Engineer: A tyrosine on one of the target's helices meets both a loop and a helix of our 66-residue minibinder. The target is a MarR family winged helix-turn-helix transcriptional regulator from Eubacteriales.

Its sequence is: MNQPGRHSPDPVSYYIGHLYRLGSMQLSKELSHFSLGYGQYLFLINLYGQDGLKHEDLTARLHVDKSTTTRAITKLYETGYVTIKPDADKRKYTIHLTEKAMQDKEKILAIGNRWEDTLAEGLSTEERDELFRLLKKISAYHYANNKNGADR

The starting binder is: RRMTRSELLREAFQILYDIDDAAGADDPSAAEALSNPKGPFGRAVYRALSLFSEADEYDDDDDDDD

Predicted complex (target, then binder):
Amino acid sequence: MNQPGRHSPDPVSYYIGHLYRLGSMQLSKELSHFSLGYGQYLFLINLYGQDGLKHEDLTARLHVDKSTTTRAITKLYETGYVTIKPDADKRKYTIHLTEKAMQDKEKILAIGNRWEDTLAEGLSTEERDELFRLLKKISAYHYANNKNGADR
Amino acid sequence: RRMTRSELLREAFQILYDIDDAAGADDPSAAEALSNPKGPFGRAVYRALSLFSEADEYDDDDDDDD
Repeated sequence: MNQPGRHSPDPVSYYIGHLYRLGSMQLSKELSHFSLGYGQYLFLINLYGQDGLKHEDLTARLHVDKSTTTRAITKLYETGYVTIKPDADKRKYTIHLTEKAMQDKEKILAIGNRWEDTLAEGLSTEERDELFRLLKKISAYHYANNKNGADR
Repeated sequence: RRMTRSELLREAFQILYDIDDAAGADDPSAAEALSNPKGPFGRAVYRALSLFSEADEYDDDDDDDD
């Protein structure tokens, strides 16, 4: 009934913010070898999962605005990780991994995997699975309800 | 005079269509040329991305086509 995060200056958002900063610092440090930042990394991870995504698909998956997506794609193009092609279906364009991106794929994925292992190191397997399930559930709920926290 | 959002998008997509036609959709060597920002298509791809970036500065409801 009484939870420290609800009745003290120790809300759950403090931990979410702390873990985000910790992860972004660790990932940015390792990603610098590839001339990548955390923002570009998130887009790459999605493309490694499904190449040829439309601009709007990436924007929706990452819960960011369209200008954030365009800036990330531009940086990824400038560093040789992606290119763009027009979609034959209507006036849209798709983002495609380059040979450089495929050559670096295992190393880039390993950076993310090390952070995931670090994040969950003190957790049992069951706790890791439940944490992931709950975070996915929270993220999906707020995306489906059209929260405008990512607009601009 | 400044370009409208619709003019920016039209030009950006025309660039991409021209690149797609010139590269040959089924040519494996074209994929490498497309991926190199310093290659034969690099300036055109960057220009298309710059036009998309400029178009993004318009609000979604800022349609200035009369």

Analyst: That is the target's Tyr77. Every structure and binding effect we discuss is inferred by computation, not observed. Each mutant is compared with the parent, the best design so far. Residues we name from Lys66 upward are the target's, and lower numbers are the binder's.

Engineer: What does F41D do, in binder helix 3?

Analyst: Phe41 only grazes target Tyr77. The modelled interface deteriorates, and the mutant has no reliable pose. So faint a contact hardly explains this; the ring may support the binder's own fold.

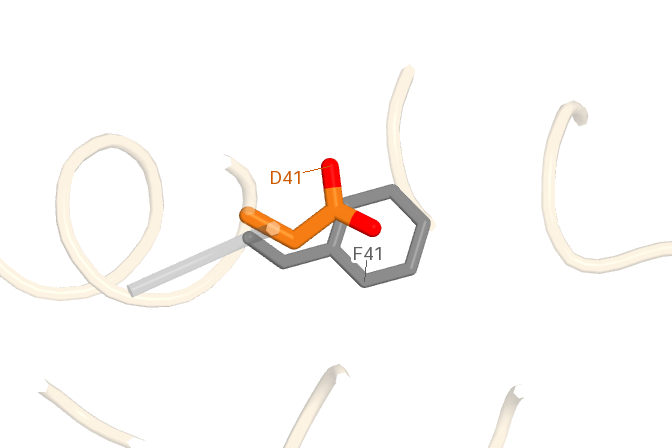
F41D, with the old side chain gray and the new one orange; target residues, blue in other close-ups, are too distant to appear. Throughout, dashed lines are the polar contacts of just the one model drawn; the text counts only contacts that most of the models share.

Engineer: And L16W, in helix 1?

Analyst: Leu16 rests against target Ile84, Pro86 and Tyr93. With tryptophan, the modelled interface deteriorates sharply. No dependable placement emerges, which suggests the large ring lacks room.

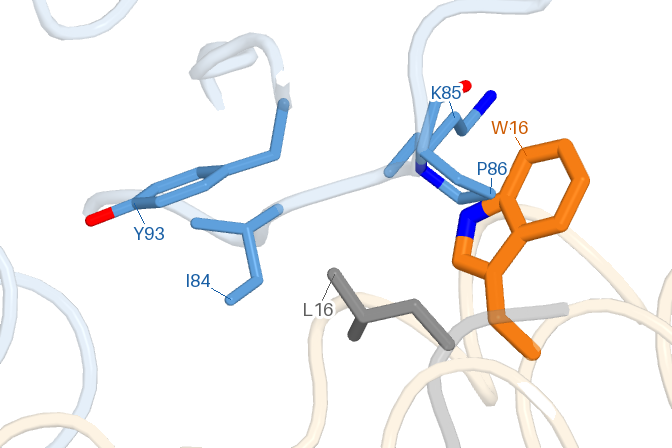
L16W, overlaid on the parent's pose, beside target Ile84, Pro86 and Tyr93.

Engineer: What about L49K with D56E, both in helix 3?

Analyst: Leu49 touches target Tyr77 and Ile84, while Asp56 meets Lys66 and Ser67 and hydrogen-bonds to Thr70. The modelled interface deteriorates badly, leaving the pose uncertain. Burying lysine's charge could be costly, but either replacement may contribute.

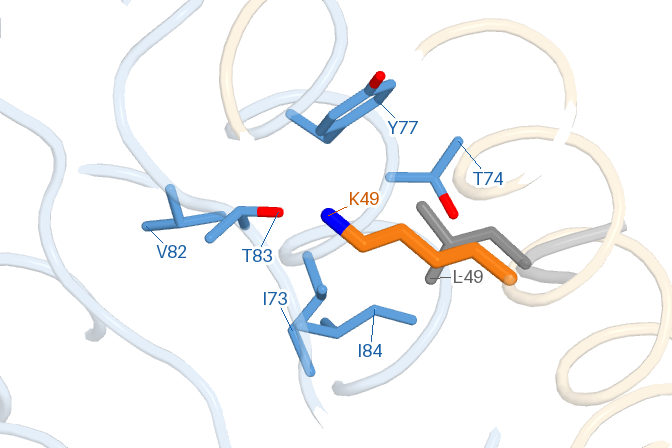
L49K, overlaid on the parent's pose, near target Thr74, Tyr77 and Ile84.

Engineer: How does P37F fare?

Analyst: Pro37, in the loop before helix 3, lies against target Tyr77. The modelled interface deteriorates greatly, with no trustworthy pose. Proline's compact ring restricts the backbone, so it may hold a turn that phenylalanine cannot.

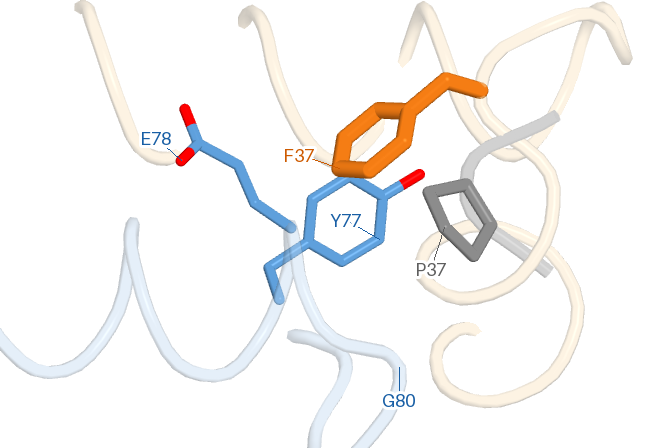
P37F, overlaid on the parent's pose, with target Tyr77, Glu78 and Gly80.

Engineer: And L49V by itself?

Analyst: This shortens the leucine touching target Tyr77 and Ile84. The modelled interface deteriorates severely, and the binder cannot be placed reliably. Being nonpolar is apparently insufficient: valine has less reach and suits helices less well.

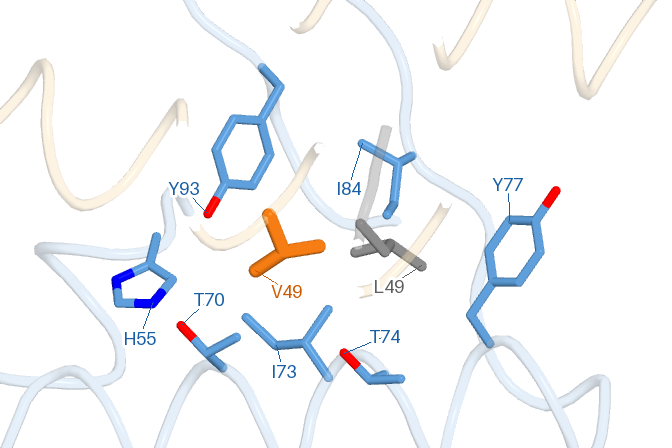
L49V among target residues including Ile73, Thr74, Tyr77 and Ile84.

Engineer: What happens with S35H, in helix 2?

Analyst: Ser35 sits against target Thr98. The modelled interface is essentially unchanged. Histidine keeps that contact and adds Thr83, while binder Leu16 loses Tyr93, perhaps an even trade. The starting design remains the parent.

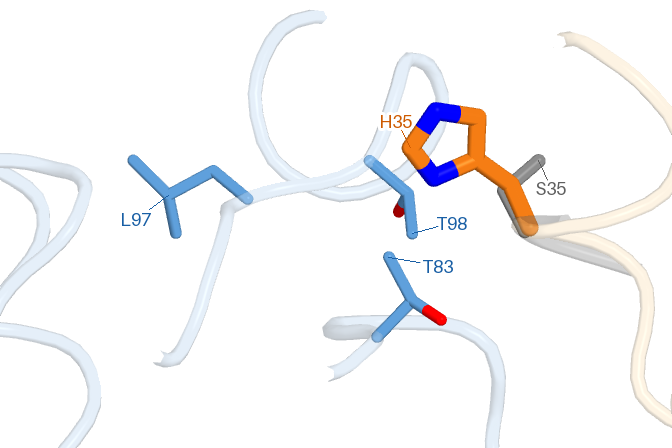
S35H beside target Thr83, Leu97 and Thr98.

Engineer: And F13M, in helix 1?

Analyst: Phe13 contacts target Arg91, Lys92 and Tyr93. The modelled interface improves, making this mutant the parent. Met13 exchanges Tyr93 for Pro86. Target Arg91 gains a hydrogen bond from binder Ser6 and packing from Leu9, though the like-charged Arg5 also comes near. Flexible methionine may let the helix settle against this loop.

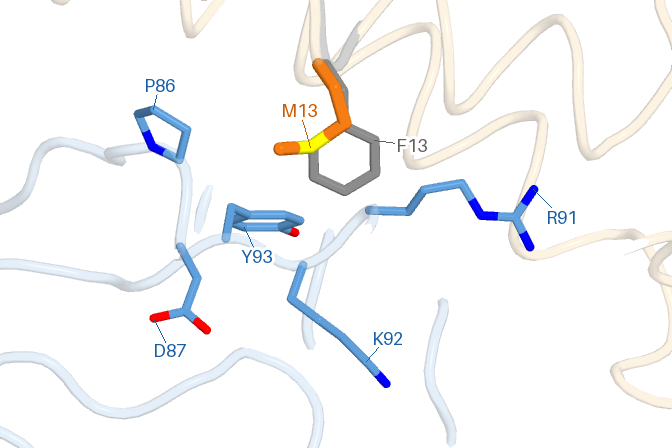
F13M with target Pro86, Arg91, Lys92 and Tyr93.

Engineer: What does S53L do, in helix 3?

Analyst: Ser53 scarcely reaches target Thr70. The modelled interface holds level, so the parent stays. Leucine meets Ser67, Thr70 and Arg71, and binder Tyr46 picks up Thr74, yet the added contacts bring no clear predicted benefit.

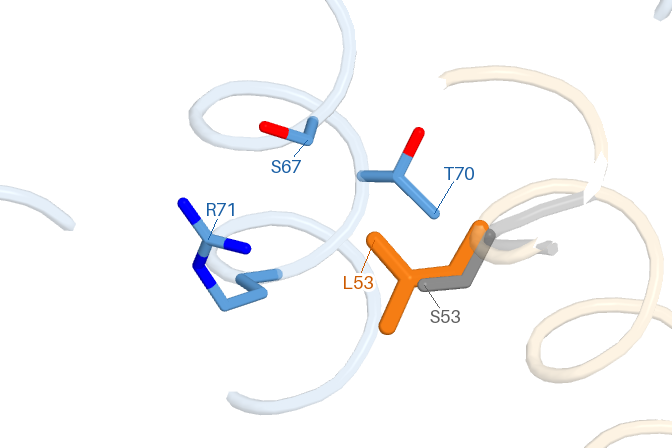
S53L facing target Ser67, Thr70 and Arg71.

Engineer: And Y58H, in the tail after helix 3?

Analyst: Tyr58 just brushes target Lys66. Here the modelled interface deteriorates. Histidine makes no lasting contact, and binder Arg10 replaces Arg5 near target Arg91. These shifts offer no clear explanation.

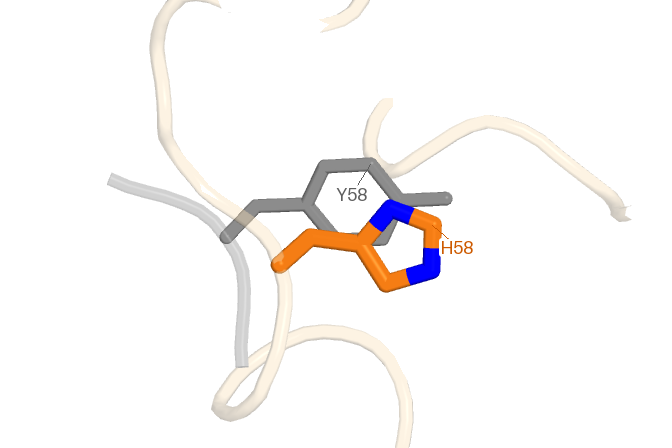
Y58H, with no target residue near enough to draw.

Engineer: How about F41W with F52W?

Analyst: In helix 3, Phe41 skims target Tyr77 and Phe52 leans on Tyr93. The modelled interface deteriorates steeply, and no convincing pose remains. The larger rings may crowd the interface or the binder's core, but their effects cannot be separated.

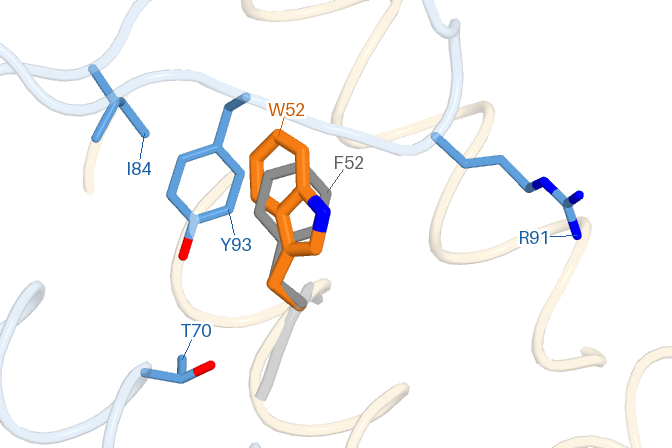
F52W near target Thr70, Ile84, Arg91 and Tyr93.

Engineer: And L16K with D60N?

Analyst: Leu16 now touches target Ile84 and Pro86, and Asp60 in the tail forms a salt bridge with Lys66. The modelled interface deteriorates heavily, with the pose unresolved. Placing charge on a nonpolar patch, removing the salt bridge, or both could be responsible.

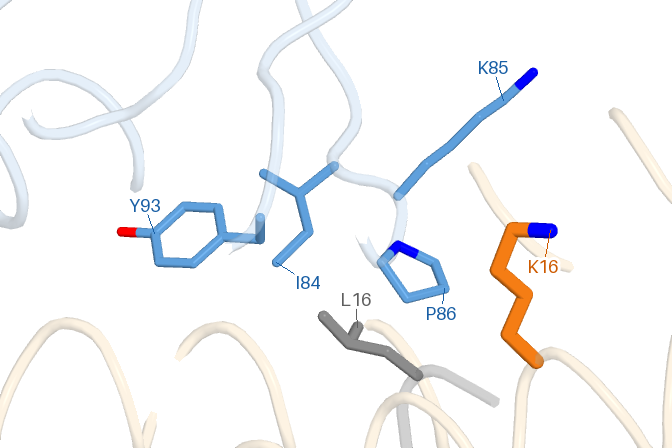
L16K, overlaid on the parent's pose, beside target Ile84, Lys85 and Pro86.

Engineer: What comes of L9G, in helix 1?

Analyst: Leu9 lies along target Arg91. With glycine, the modelled interface deteriorates. That contact disappears, although binder Tyr46 gains Thr74. Losing the side chain probably costs support for Arg91, and glycine may also loosen the helix.

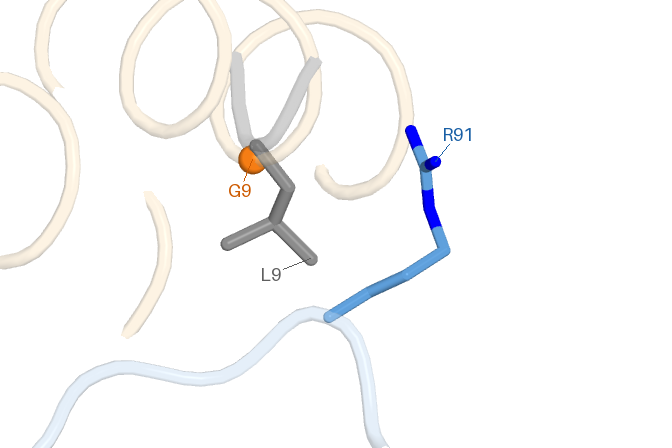
L9G next to target Arg91.

Engineer: And M13Q?

Analyst: Met13 nestles against target Pro86, Arg91 and Lys92. The modelled interface deteriorates. Glutamine touches Pro86 and Lys90 and hydrogen-bonds to the backbone of Asp89, Lys90 and Lys92, while binder Tyr17 bonds to the backbone of Asp87. However, Arg91 loses both its packing here and its bond to Ser6. The new bonds may not repay those losses and the cost of shedding water.

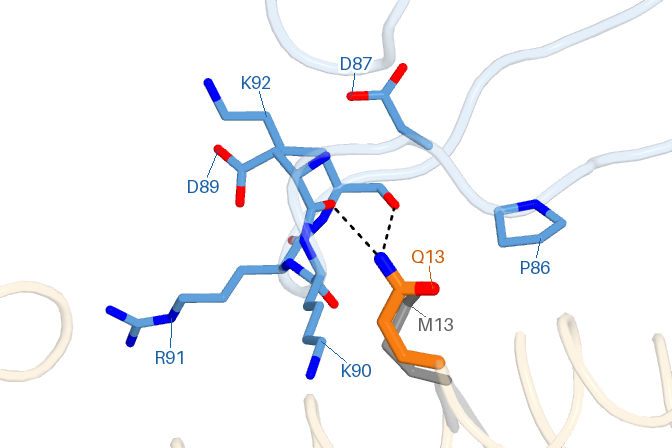
M13Q with target Pro86, Asp89, Lys90, Arg91 and Lys92.

Engineer: What about L9R?

Analyst: Again this replaces the leucine on target Arg91. The modelled interface stays about the same, and the parent is retained. Arg9 hydrogen-bonds to that residue's backbone, while Ser6 loses its bond. Considering glycine too, a side chain that reaches Arg91 may be what matters.

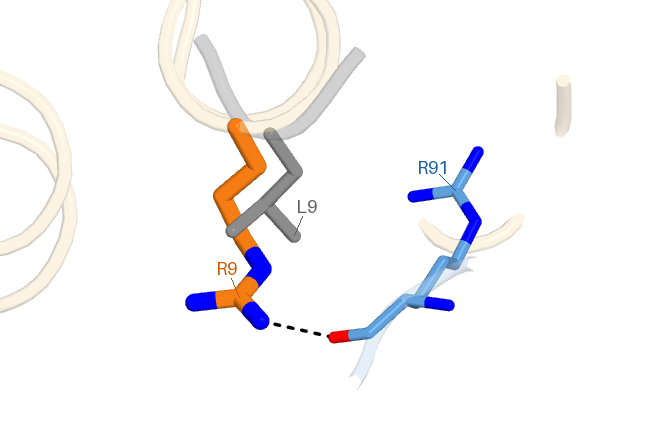
L9R next to target Arg91.

Engineer: And D20R together with S53L?

Analyst: Asp20, in helix 1, contacts target Pro86, and Ser53 hardly meets Thr70. The modelled interface improves, and both replacements enter the parent. Arg20 only grazes Pro86, Leu53 covers Ser67, Thr70 and Arg71, and Tyr46 gains Thr74. Since S53L alone is neutral, D20R seems to help, independently or in combination, though its contacts do not show why.

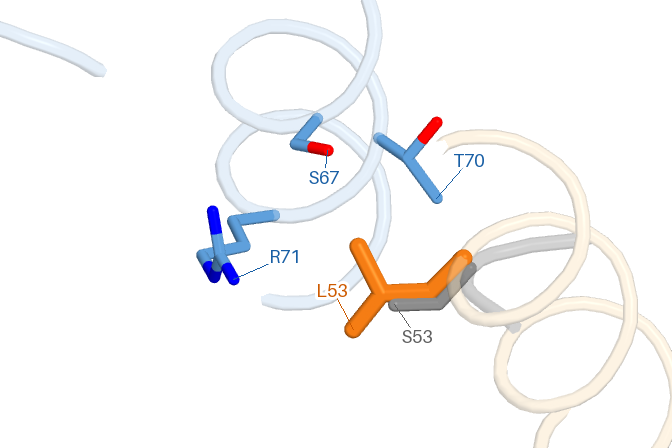
S53L in the double mutant, facing target Ser67, Thr70 and Arg71.

Engineer: How does L49F with Y58I fare?

Analyst: Leu49 now contacts target Thr74, Tyr77 and Ile84, while Tyr58 brushes Lys66. The modelled interface deteriorates sharply. Phe49 keeps those partners and adds Ile73, and Leu16 regains Tyr93, but Ile58 has no stable contact. The ring may be too bulky, yet Y58H shows that position 58 is also sensitive.

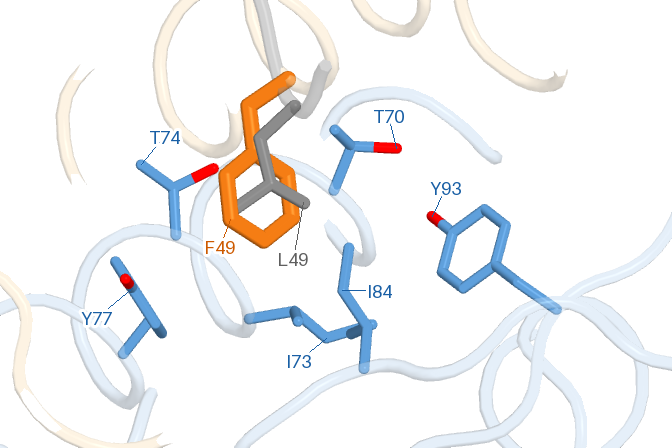
L49F among target Ile73, Thr74, Tyr77 and Ile84.

Engineer: And Y46L, in helix 3?

Analyst: Tyr46 spans target Thr74, Tyr77 and Glu78. The modelled interface improves, and the replacement is kept. Leucine retains Tyr77 and Glu78, and the backbone of binder Asn36 gains a hydrogen bond to Tyr77, which Leu49 no longer touches. The smaller side chain may let Tyr77 settle toward the binder's loop.

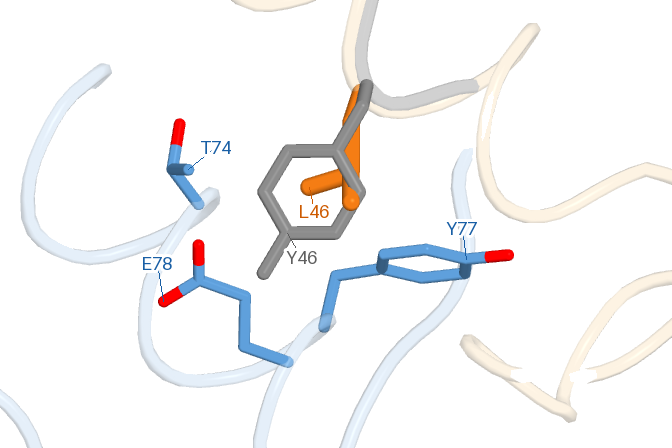
Y46L beside target Thr74, Tyr77 and Glu78.

Engineer: Which design is best overall?

Analyst: The one carrying F13M, D20R, Y46L and S53L. Its modelled interface improves greatly over the start and is predicted with confidence.

Its sequence is: RRMTRSELLREAMQILYDIRDAAGADDPSAAEALSNPKGPFGRAVLRALSLFLEADEYDDDDDDDD

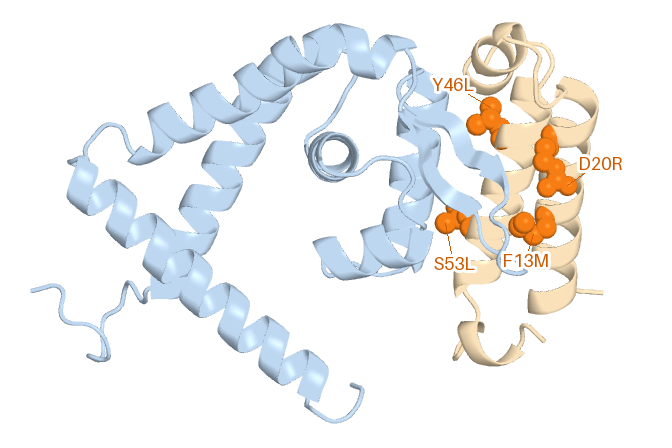
The final complex, with the target pale blue, the binder pale orange and the side chains that differ from the start as orange spheres.

Engineer: So what does this target want from a binder?

Analyst: The predictions favor closely fitted nonpolar side chains: Leu16 on target Ile84 and Pro86, Leu49 on Thr74 and Ile84, and Pro37, Val45 and Leu46 around Tyr77. At the target's Arg91 loop, they favor flexible, nonpolar Met13 and a long side chain at binder position 9. Phe52 covers Tyr93, and Leu53 is favored in company with Arg20. Hydrogen bonds complete the modelled site, from Ser6 to Arg91, Asp56 to Thr70, and the binder's backbone to Tyr77 and Thr83.

The predictions disfavor large rings at binder positions 16 and 37, valine at 49, glycine at 9 and glutamine at 13. Lysine at 16 or 49 looks risky, though that evidence comes from double mutants. Phe41 and Tyr58 appear worth keeping despite their faint contacts, and extra contacts alone do not ensure better predicted binding.